# Sequence substitutions in an antibody Fv modelled against a VOC domain-containing protein

The starting design is an antibody Fv for which no reliable placement on the target emerges. That target is a VOC domain-containing protein from Chloroflexota, possibly represented here by a single domain. All structures and outcomes are computed rather than measured, with the effect of each change inferred from a predicted complex.

Target: MQLKATHHVALRTPNFAAMEQFYTQTLGLPVTRRWDDVQIVFIDVGSTTIELIGRDDATAETKPTGGWDHIAFHVEDVDAAFQELVEKGVRIRSEPRNFKEVRIAFFYDPDGNVLELVEDPRKDA

Starting design: VH: QVQLQESGPGLVKPSETLSLTCTVSGGFSEDYYWSWIRQPPGKGLEWIGYINLLGSKQYNPSLRSRVTISVDTSKNQFSLKLSSVTAADTAVYYCARLPFYGGGGGDAFDIWGQGTMVTVSS VL: DIQMTQSPSSLSASVGDRVTITCQASQDIGYHLNWYQQKPGKAPKLLIYDAKKLQTGVPSRFSGSGSGTDFTFTISSLQPEDIATYYCQQTLYAPLTFGLGTKVDIK

Predicted structure:
Amino acid sequence: MQLKATHHVALRTPNFAAMEQFYTQTLGLPVTRRWDDVQIVFIDVGSTTIELIGRDDATAETKPTGGWDHIAFHVEDVDAAFQELVEKGVRIRSEPRNFKEVRIAFFYDPDGNVLELVEDPRKDA
Amino acid sequence: QVQLQESGPGLVKPSETLSLTCTVSGGFSEDYYWSWIRQPPGKGLEWIGYINLLGSKQYNPSLRSRVTISVDTSKNQFSLKLSSVTAADTAVYYCARLPFYGGGGGDAFDIWGQGTMVTVSS
Amino acid sequence: DIQMTQSPSSLSASVGDRVTITCQASQDIGYHLNWYQQKPGKAPKLLIYDAKKLQTGVPSRFSGSGSGTDFTFTISSLQPEDIATYYCQQTLYAPLTFGLGTKVDIK
């Protein structure tokens, strides 16, 4: 068995309009596919896509002690990107800091999922 | 039970710095934003800003140049400094707790202090 | 900034009446809308979160509805102890913003 690559990551939300606006307008990520009859939109994040799924019966859920922690987006300048998030009023988890070979910052989407910005010189080269 | 209590001077002279402290009984938690909100006499509520225990903070743009919010986890306290005050800063000042979406509830100010009146006057 | 337009600014009603207060956001905030009650000389008290969920200990005569930009707060049968000012508040993006309040009195 050969796993080739990440095909997509799916998020279920009772908050579809606010979540779509956040990823597509606040973060500026492009939509690659949309199925309005089932409230699904696919959002391009570079090496993979986010499948955003609207479900009215989904509520904001407590996160388990284990499981997925966050998704990280590569950016060329974490400090500049973080400042844009602050100016847009995005919920902030932690400010830019150096960690090992990278510079990182953390924030939240409208559902409280943890998101990260990563500046990695090895990927910029 | 978590309880919040504001403390600080009730009278501040114009151009000086307003300084308030909120003491949290029952301990700080990383699951919350710790916030300041004010209400001028007979008027509505204005959010000033918040801080989490990781030190990340946001301020209302209308006050940002004059506001500092800080946290002291060793004393279970967070504080507000508002510089260069005028009569327009006369208000009741509240501290309040705001959960973030890791906790399964909505993000609303669920616990408030009693409020402290601060008057800016000569 | 997300502006919250609350209506009416005040109202008077009789005990037992149905009271309705509206709140409109200047942009889509999903269900990220809260309602608070404030009695004179007291701190605000959370009644409704996530647009329609009752906070623990809040009487069932209070309810909320709506999503997106248009929200409604209802007291199904007004009681004497409900004399207060009511505020809506959006919590999706900073600055966190409140409506100007609705003062509810008894005739």

Residues are numbered sequentially along each chain, without an antibody numbering scheme. Each mutant is built on and compared with the reference, the best design up to that point.

## Heavy Q58I and light L92F

The binder is changed by heavy Q58I and light L92F, and predicted binding is impaired. These substitutions add hydrophobic surface to CDR-H2 and CDR-L3, but neither design has a dependable pose, so contacts offer no explanation.

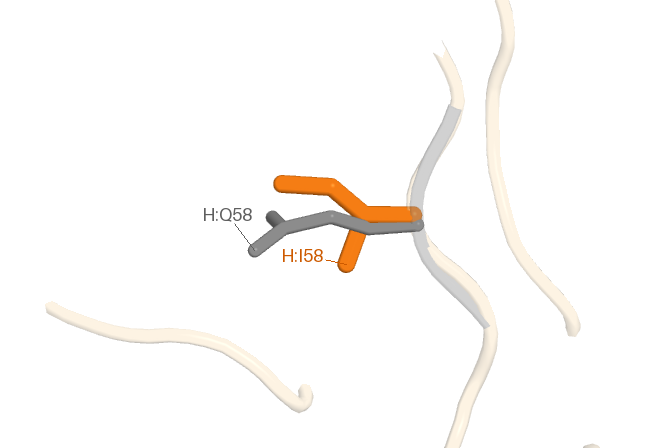
Heavy Q58I, with the old binder laid onto the new pose and no target residue near enough to draw; close-ups show old side chains in gray, new ones in orange and target residues in blue. Throughout, dashed lines are the polar contacts of just the one model drawn; the text goes by what most predictions agree on, which may be fewer bonds.

## Heavy Y50F

Carrying heavy Y50F, the binder forms a stronger predicted interaction and becomes the reference. A credible pose appears, with this CDR-H2 ring against target R91. Removing the hydroxyl may suit the aliphatic stretch of that arginine.

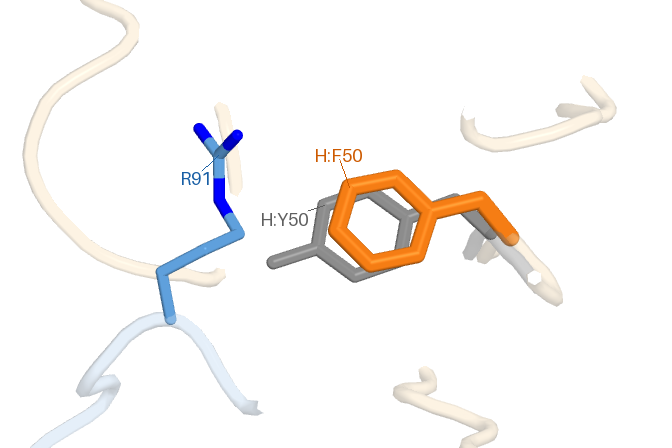
Heavy Y50F beside target R91.

## Heavy Q58L

When heavy Q58L is introduced, the modelled complex is far weaker. The glutamine hydrogen-bonds to the backbone of target V90 and I92 and rests against I92. Leucine cannot make such bonds, which probably explains why the pose becomes uncertain.

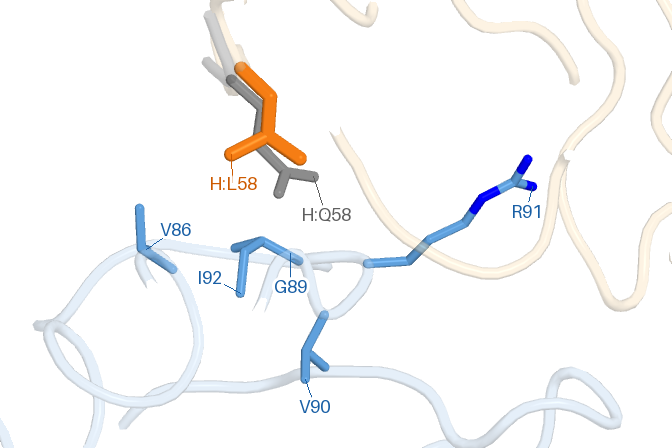
Heavy Q58L with target V86 and G89 to I92.

## Heavy S56A and light Y31S

Introduced together, heavy S56A and light Y31S are a predicted improvement and are carried forward. Heavy A56 settles against target I92, which serine only grazed. In CDR-L1, light S31 replaces a marginal tyrosine contact with side-chain and backbone hydrogen bonds to target N15, while light H32 loses its bond there. Heavy K57 gains a backbone hydrogen bond and a salt bridge to target E95. Either substitution could be responsible for the gain.

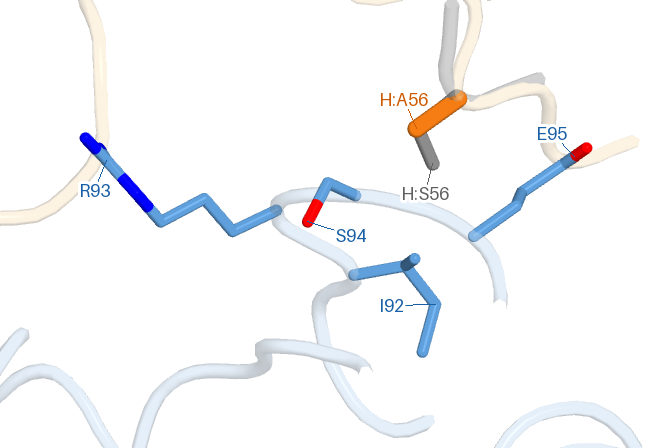
Heavy S56A with target I92 to E95.

## Heavy Y33R, F50I and N52S with light D28S

With heavy Y33R, F50I and N52S and light D28S, predicted binding suffers. In the reference, heavy Y33 (CDR-H1) and F50 lie against target R91, while heavy Y33 and N52 hydrogen-bond to the backbone of target I92 and R93, respectively. None of their replacements keeps a steady contact, and light position 28 stays peripheral. Heavy K57 also loses its salt bridge and heavy Q58 its bond to target I92, suggesting a broadly loosened grip.

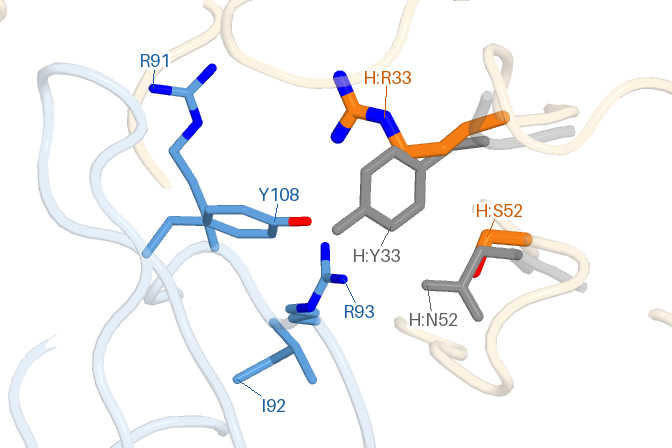
Heavy Y33R and N52S with target R91, I92, R93 and Y108.

## Heavy D107Y and light L92K

The heavy D107Y, light L92K mutant is predicted to be a far weaker binder, with no reliable pose. It removes a CDR-H3 salt bridge to target R91 and puts a charge where leucine lay against target P110. Either could be costly.

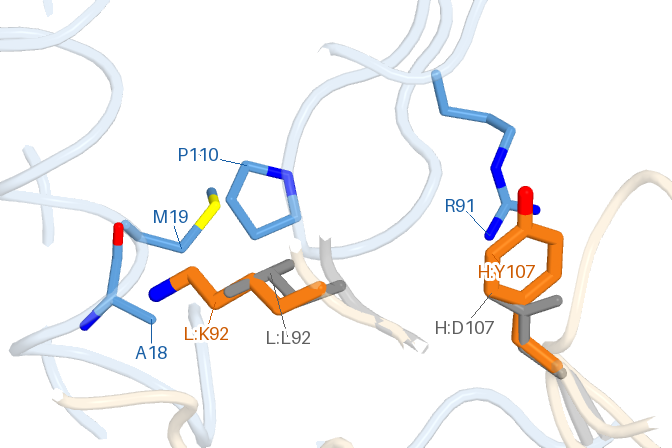
Light L92K and heavy D107Y, laid onto the earlier pose, with target A18, M19, R91 and P110.

## Heavy Y33F, Y101W and D107Y with light Y93Q

The binder is changed by heavy Y33F, Y101W and D107Y and light Y93Q, and a large predicted impairment follows. The pose is no longer dependable. The salt bridge to target R91 is again removed, along with the heavy Y33 hydroxyl and the light Y93 ring that covered target F22, G89 and V90. Heavy Y101 had no steady contact to lose.

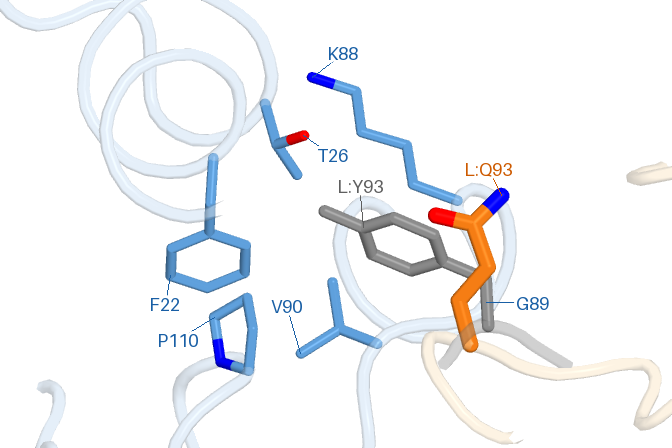
Light Y93Q with target F22, T26, K88, G89, V90 and P110.

## Heavy L54K, L98E and Y101F with light T91W

Carrying heavy L54K, L98E and Y101F and light T91W, the binder forms a stronger predicted interaction and becomes the reference. In CDR-H3, heavy E98 turns a faint contact with target R91 into a salt bridge, and heavy F101 now lies over target D111 and G112. Light W91 retains the backbone hydrogen bond to target R91, and light H32 gains contact with target N15 and P110.

These gains apparently outweigh the cost of heavy K54, which replaces packing against target R93 with a nearby like charge. Heavy F50 also shifts from target R91 to I92, while the heavy K57 salt bridge and the heavy Q58 bond to target I92 are lost. No single substitution can be credited.

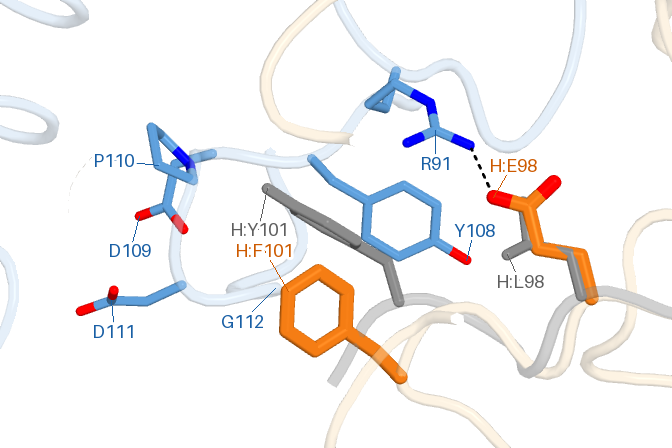
Heavy Y101F and L98E with target R91 and Y108 to G112.

## Heavy Y33D, K54N and A56S with light Y93I

When heavy Y33D, K54N and A56S and light Y93I are introduced, the modelled complex is much weaker and its pose uncertain. Light Y93 had hydrogen-bonded to target Q21 and T26 while covering F22, G89 and V90, a dual role isoleucine cannot fill. Losing it, the heavy Y33 ring and the heavy A56 contact with target I92 plausibly outweighs any relief of repulsion at heavy position 54.

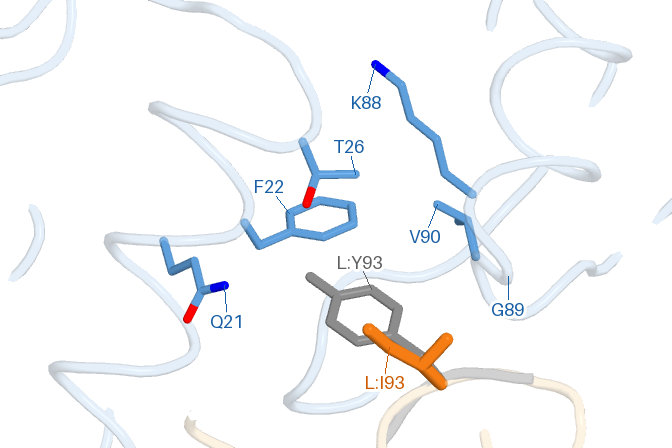
Light Y93I with target Q21, F22, T26 and K88 to V90.

## Heavy F50L, K54S and G103N

Introduced into this binder, heavy F50L, K54S and G103N are a predicted improvement and define the next reference. Heavy S54 only brushes target R93 and S94, so removal of the like charge is a plausible, though unisolated, cause. Heavy L50 gives up target I92 for a glancing contact with R91, and heavy position 103 still has no steady partner. Light L92 gains target A18, while light H32 loses its packing against target N15 and P110.

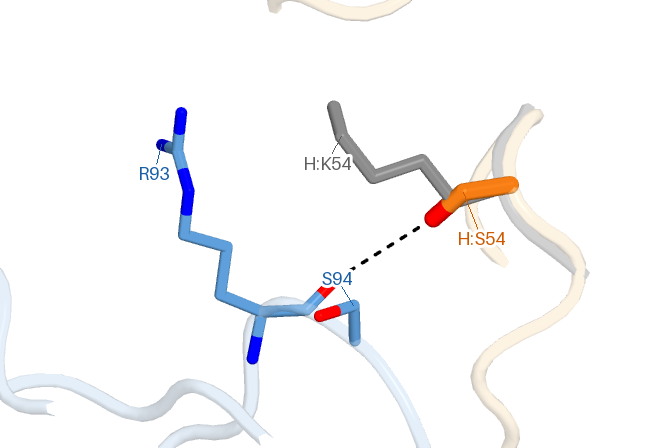
Heavy K54S with target R93 and S94.

## Light A94W and L96E

With light A94W and L96E, predicted binding suffers greatly. In CDR-L3, tryptophan keeps the backbone hydrogen bond to target G89 and spreads over V90 to I92, while glutamate turns a slight contact with target R91 into a salt bridge. Heavy F101 and light W91 also gain packing. However, heavy Q58 loses its bond to target V90 and light S31 its side-chain bond to target N15. The added bulk or charge may displace these polar contacts.

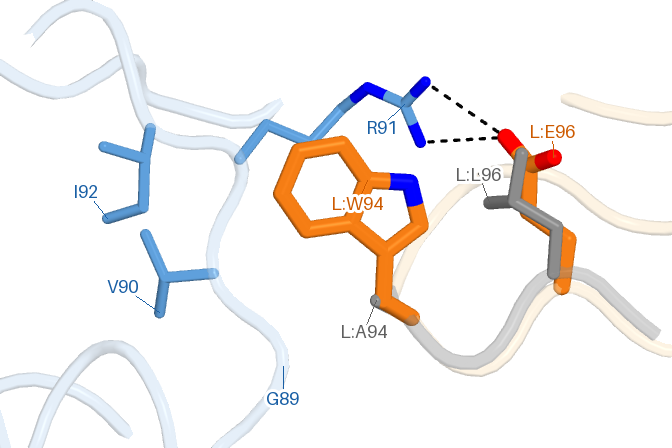
Light A94W and L96E with target G89 to I92.

## Heavy S54T, F101L and G105D

The heavy S54T, F101L and G105D mutant is a weaker predicted binder than the reference. Heavy position 54 remains marginal, and heavy D105 loses glycine's slight contact with target A60. The clearest difference is that heavy L101 no longer holds target D111 and G112, perhaps because it lacks the reach of the flat ring.

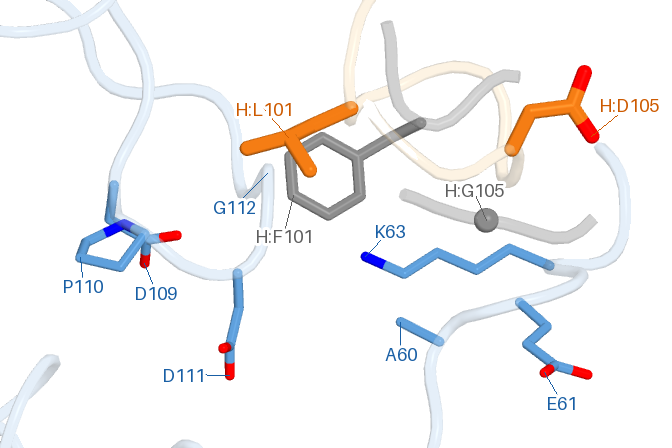
Heavy F101L and G105D with target A60, E61, K63 and D109 to G112.

## Heavy Y33W, Q58L and G102P

The binder is changed by heavy Y33W, Q58L and G102P, with severe impairment of predicted binding. Heavy W33 only skims target R91 and I92, which tyrosine had engaged firmly. Heavy L58 trades the hydrogen bond to target V90 for nonpolar contact with V86 and I92. Heavy P102 grazes target Y108 and heavy F101 gains contact there, but light L92 and Y93 lose target A18 and Q21, respectively. The new packing seems a poor exchange for hydrogen bonds.

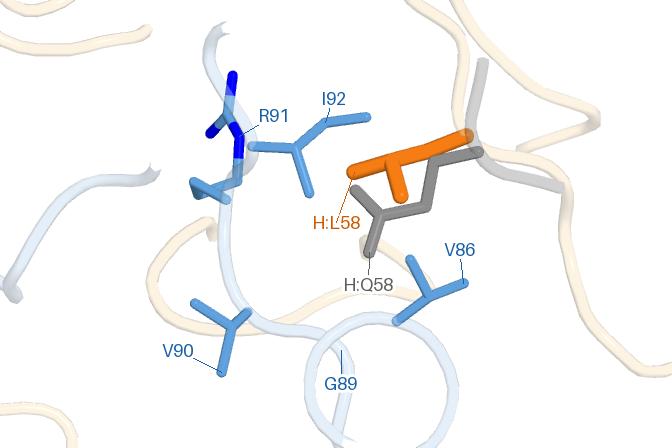
Heavy Q58L with target V86 and G89 to I92.

## Heavy Q58F, G102H and G105N with light W91E

Carrying heavy Q58F, G102H and G105N and light W91E, the binder forms a far weaker predicted interaction, without a trustworthy pose. The glycines had little or no target contact, and light position 91 bonded through its backbone. Loss of the heavy Q58 amide fits the earlier results, though the other substitutions may contribute.

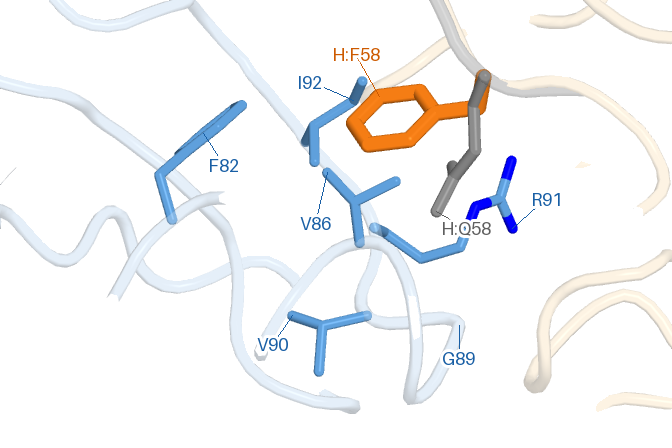
Heavy Q58F, laid onto the earlier pose, with target F82, V86 and G89 to I92.

## Heavy F100V and F101I with light H32I

When heavy F100V and F101I and light H32I are introduced, the modelled complex is weaker. Heavy V100 keeps target Y108 but loses R91, and heavy I101 keeps target G112 but exchanges D111 for R91. Light I32 touches target P110 without histidine's bond to its backbone, and light S31 loses its side-chain bond to target N15. Branched aliphatic residues appear to preserve only part of what the rings supply.

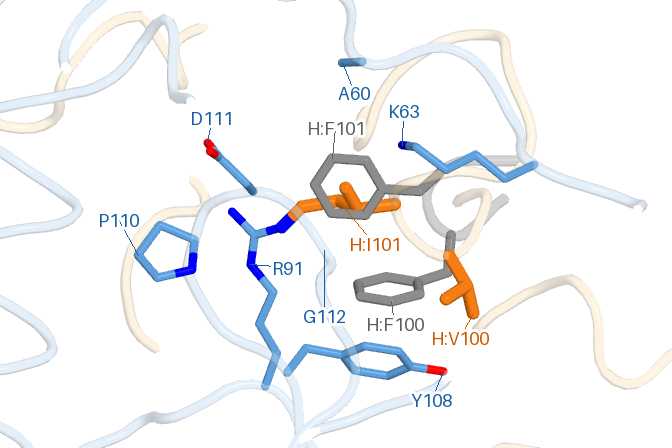
Heavy F101I and F100V with target A60, K63, R91, Y108 and P110 to G112.

## Heavy A56Y and light L96D

Introduced together, heavy A56Y and light L96D are a major predicted setback. Tyrosine extends alanine's contact with target I92 to F82, V86 and E95, and aspartate forms a salt bridge with target R91. Yet heavy N52 and Q58 lose their bonds to the target backbone, and light L92 leaves target A18. The larger ring may push CDR-H2 out of position.

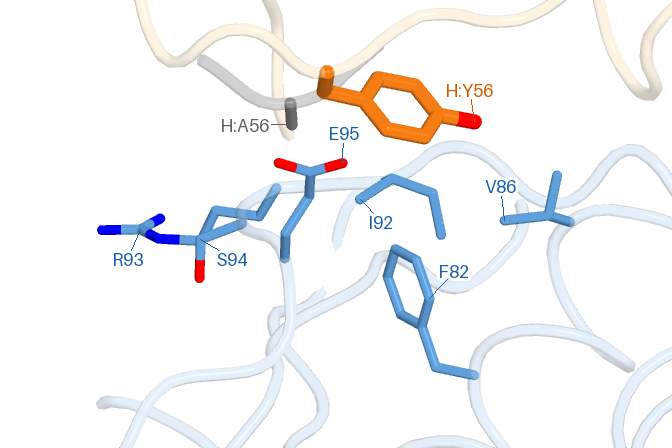
Heavy A56Y with target F82, V86 and I92 to E95.

## Heavy A56Y and light G30N

With heavy A56Y and light G30N, predicted binding suffers badly and no reliable pose remains. Light G30 had only brushed target N15 and A18. A second large loss with heavy Y56 suggests limited room beside target I92, although tyrosine is never tested alone.

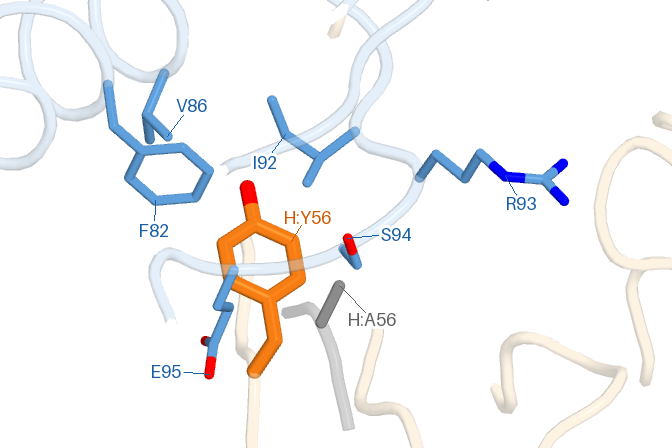
Heavy A56Y with target F82, V86 and I92 to E95.

## The resulting design and what the target favors

The best design carries heavy Y50L, L54S, S56A, L98E, Y101F and G103N with light Y31S and T91W. It is predicted to bind far better than the start, with moderate confidence in the modelled interface.

Final design: VH: QVQLQESGPGLVKPSETLSLTCTVSGGFSEDYYWSWIRQPPGKGLEWIGLINLSGAKQYNPSLRSRVTISVDTSKNQFSLKLSSVTAADTAVYYCAREPFFGNGGGDAFDIWGQGTMVTVSS VL: DIQMTQSPSSLSASVGDRVTITCQASQDIGSHLNWYQQKPGKAPKLLIYDAKKLQTGVPSRFSGSGSGTDFTFTISSLQPEDIATYYCQQWLYAPLTFGLGTKVDIK

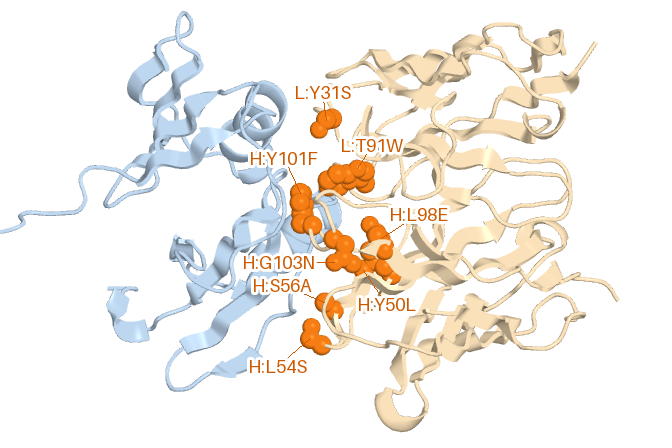
The final complex, with the target in pale blue, the binder in pale orange and side chains that differ from the start as orange spheres.

The predictions favor a binder centered on target G89 to E95. Target R91 pairs with acids at heavy 98 and 107 and lies against the rings of heavy Y33 and F100. The neighboring target backbone takes hydrogen bonds from the side chains of heavy Y33, N52 and Q58 and the backbones of light W91 and A94, while the heavy K57 backbone reaches target E95. Small residues suit heavy 54 and 56, neutral near target R93 and nonpolar against target I92.

Around this core, the models favor phenylalanine at heavy 101 over target D111 and G112, tyrosine at light 93 for both packing and hydrogen bonding, and leucine at light 92 against target A18 and P110. Polar light S31 and H32 engage target N15 and P110.

The predictions argue most directly against a hydrophobic residue at heavy 58. On the evidence of combined substitutions, they also disfavor replacing heavy Y33, heavy D107 or light Y93, adding bulk at heavy 56 or light 94, and placing a further acid at light 96. Extra packing or another salt bridge does not improve predicted binding in these mutants when it costs the hydrogen bond from heavy Q58 to the target backbone at V90.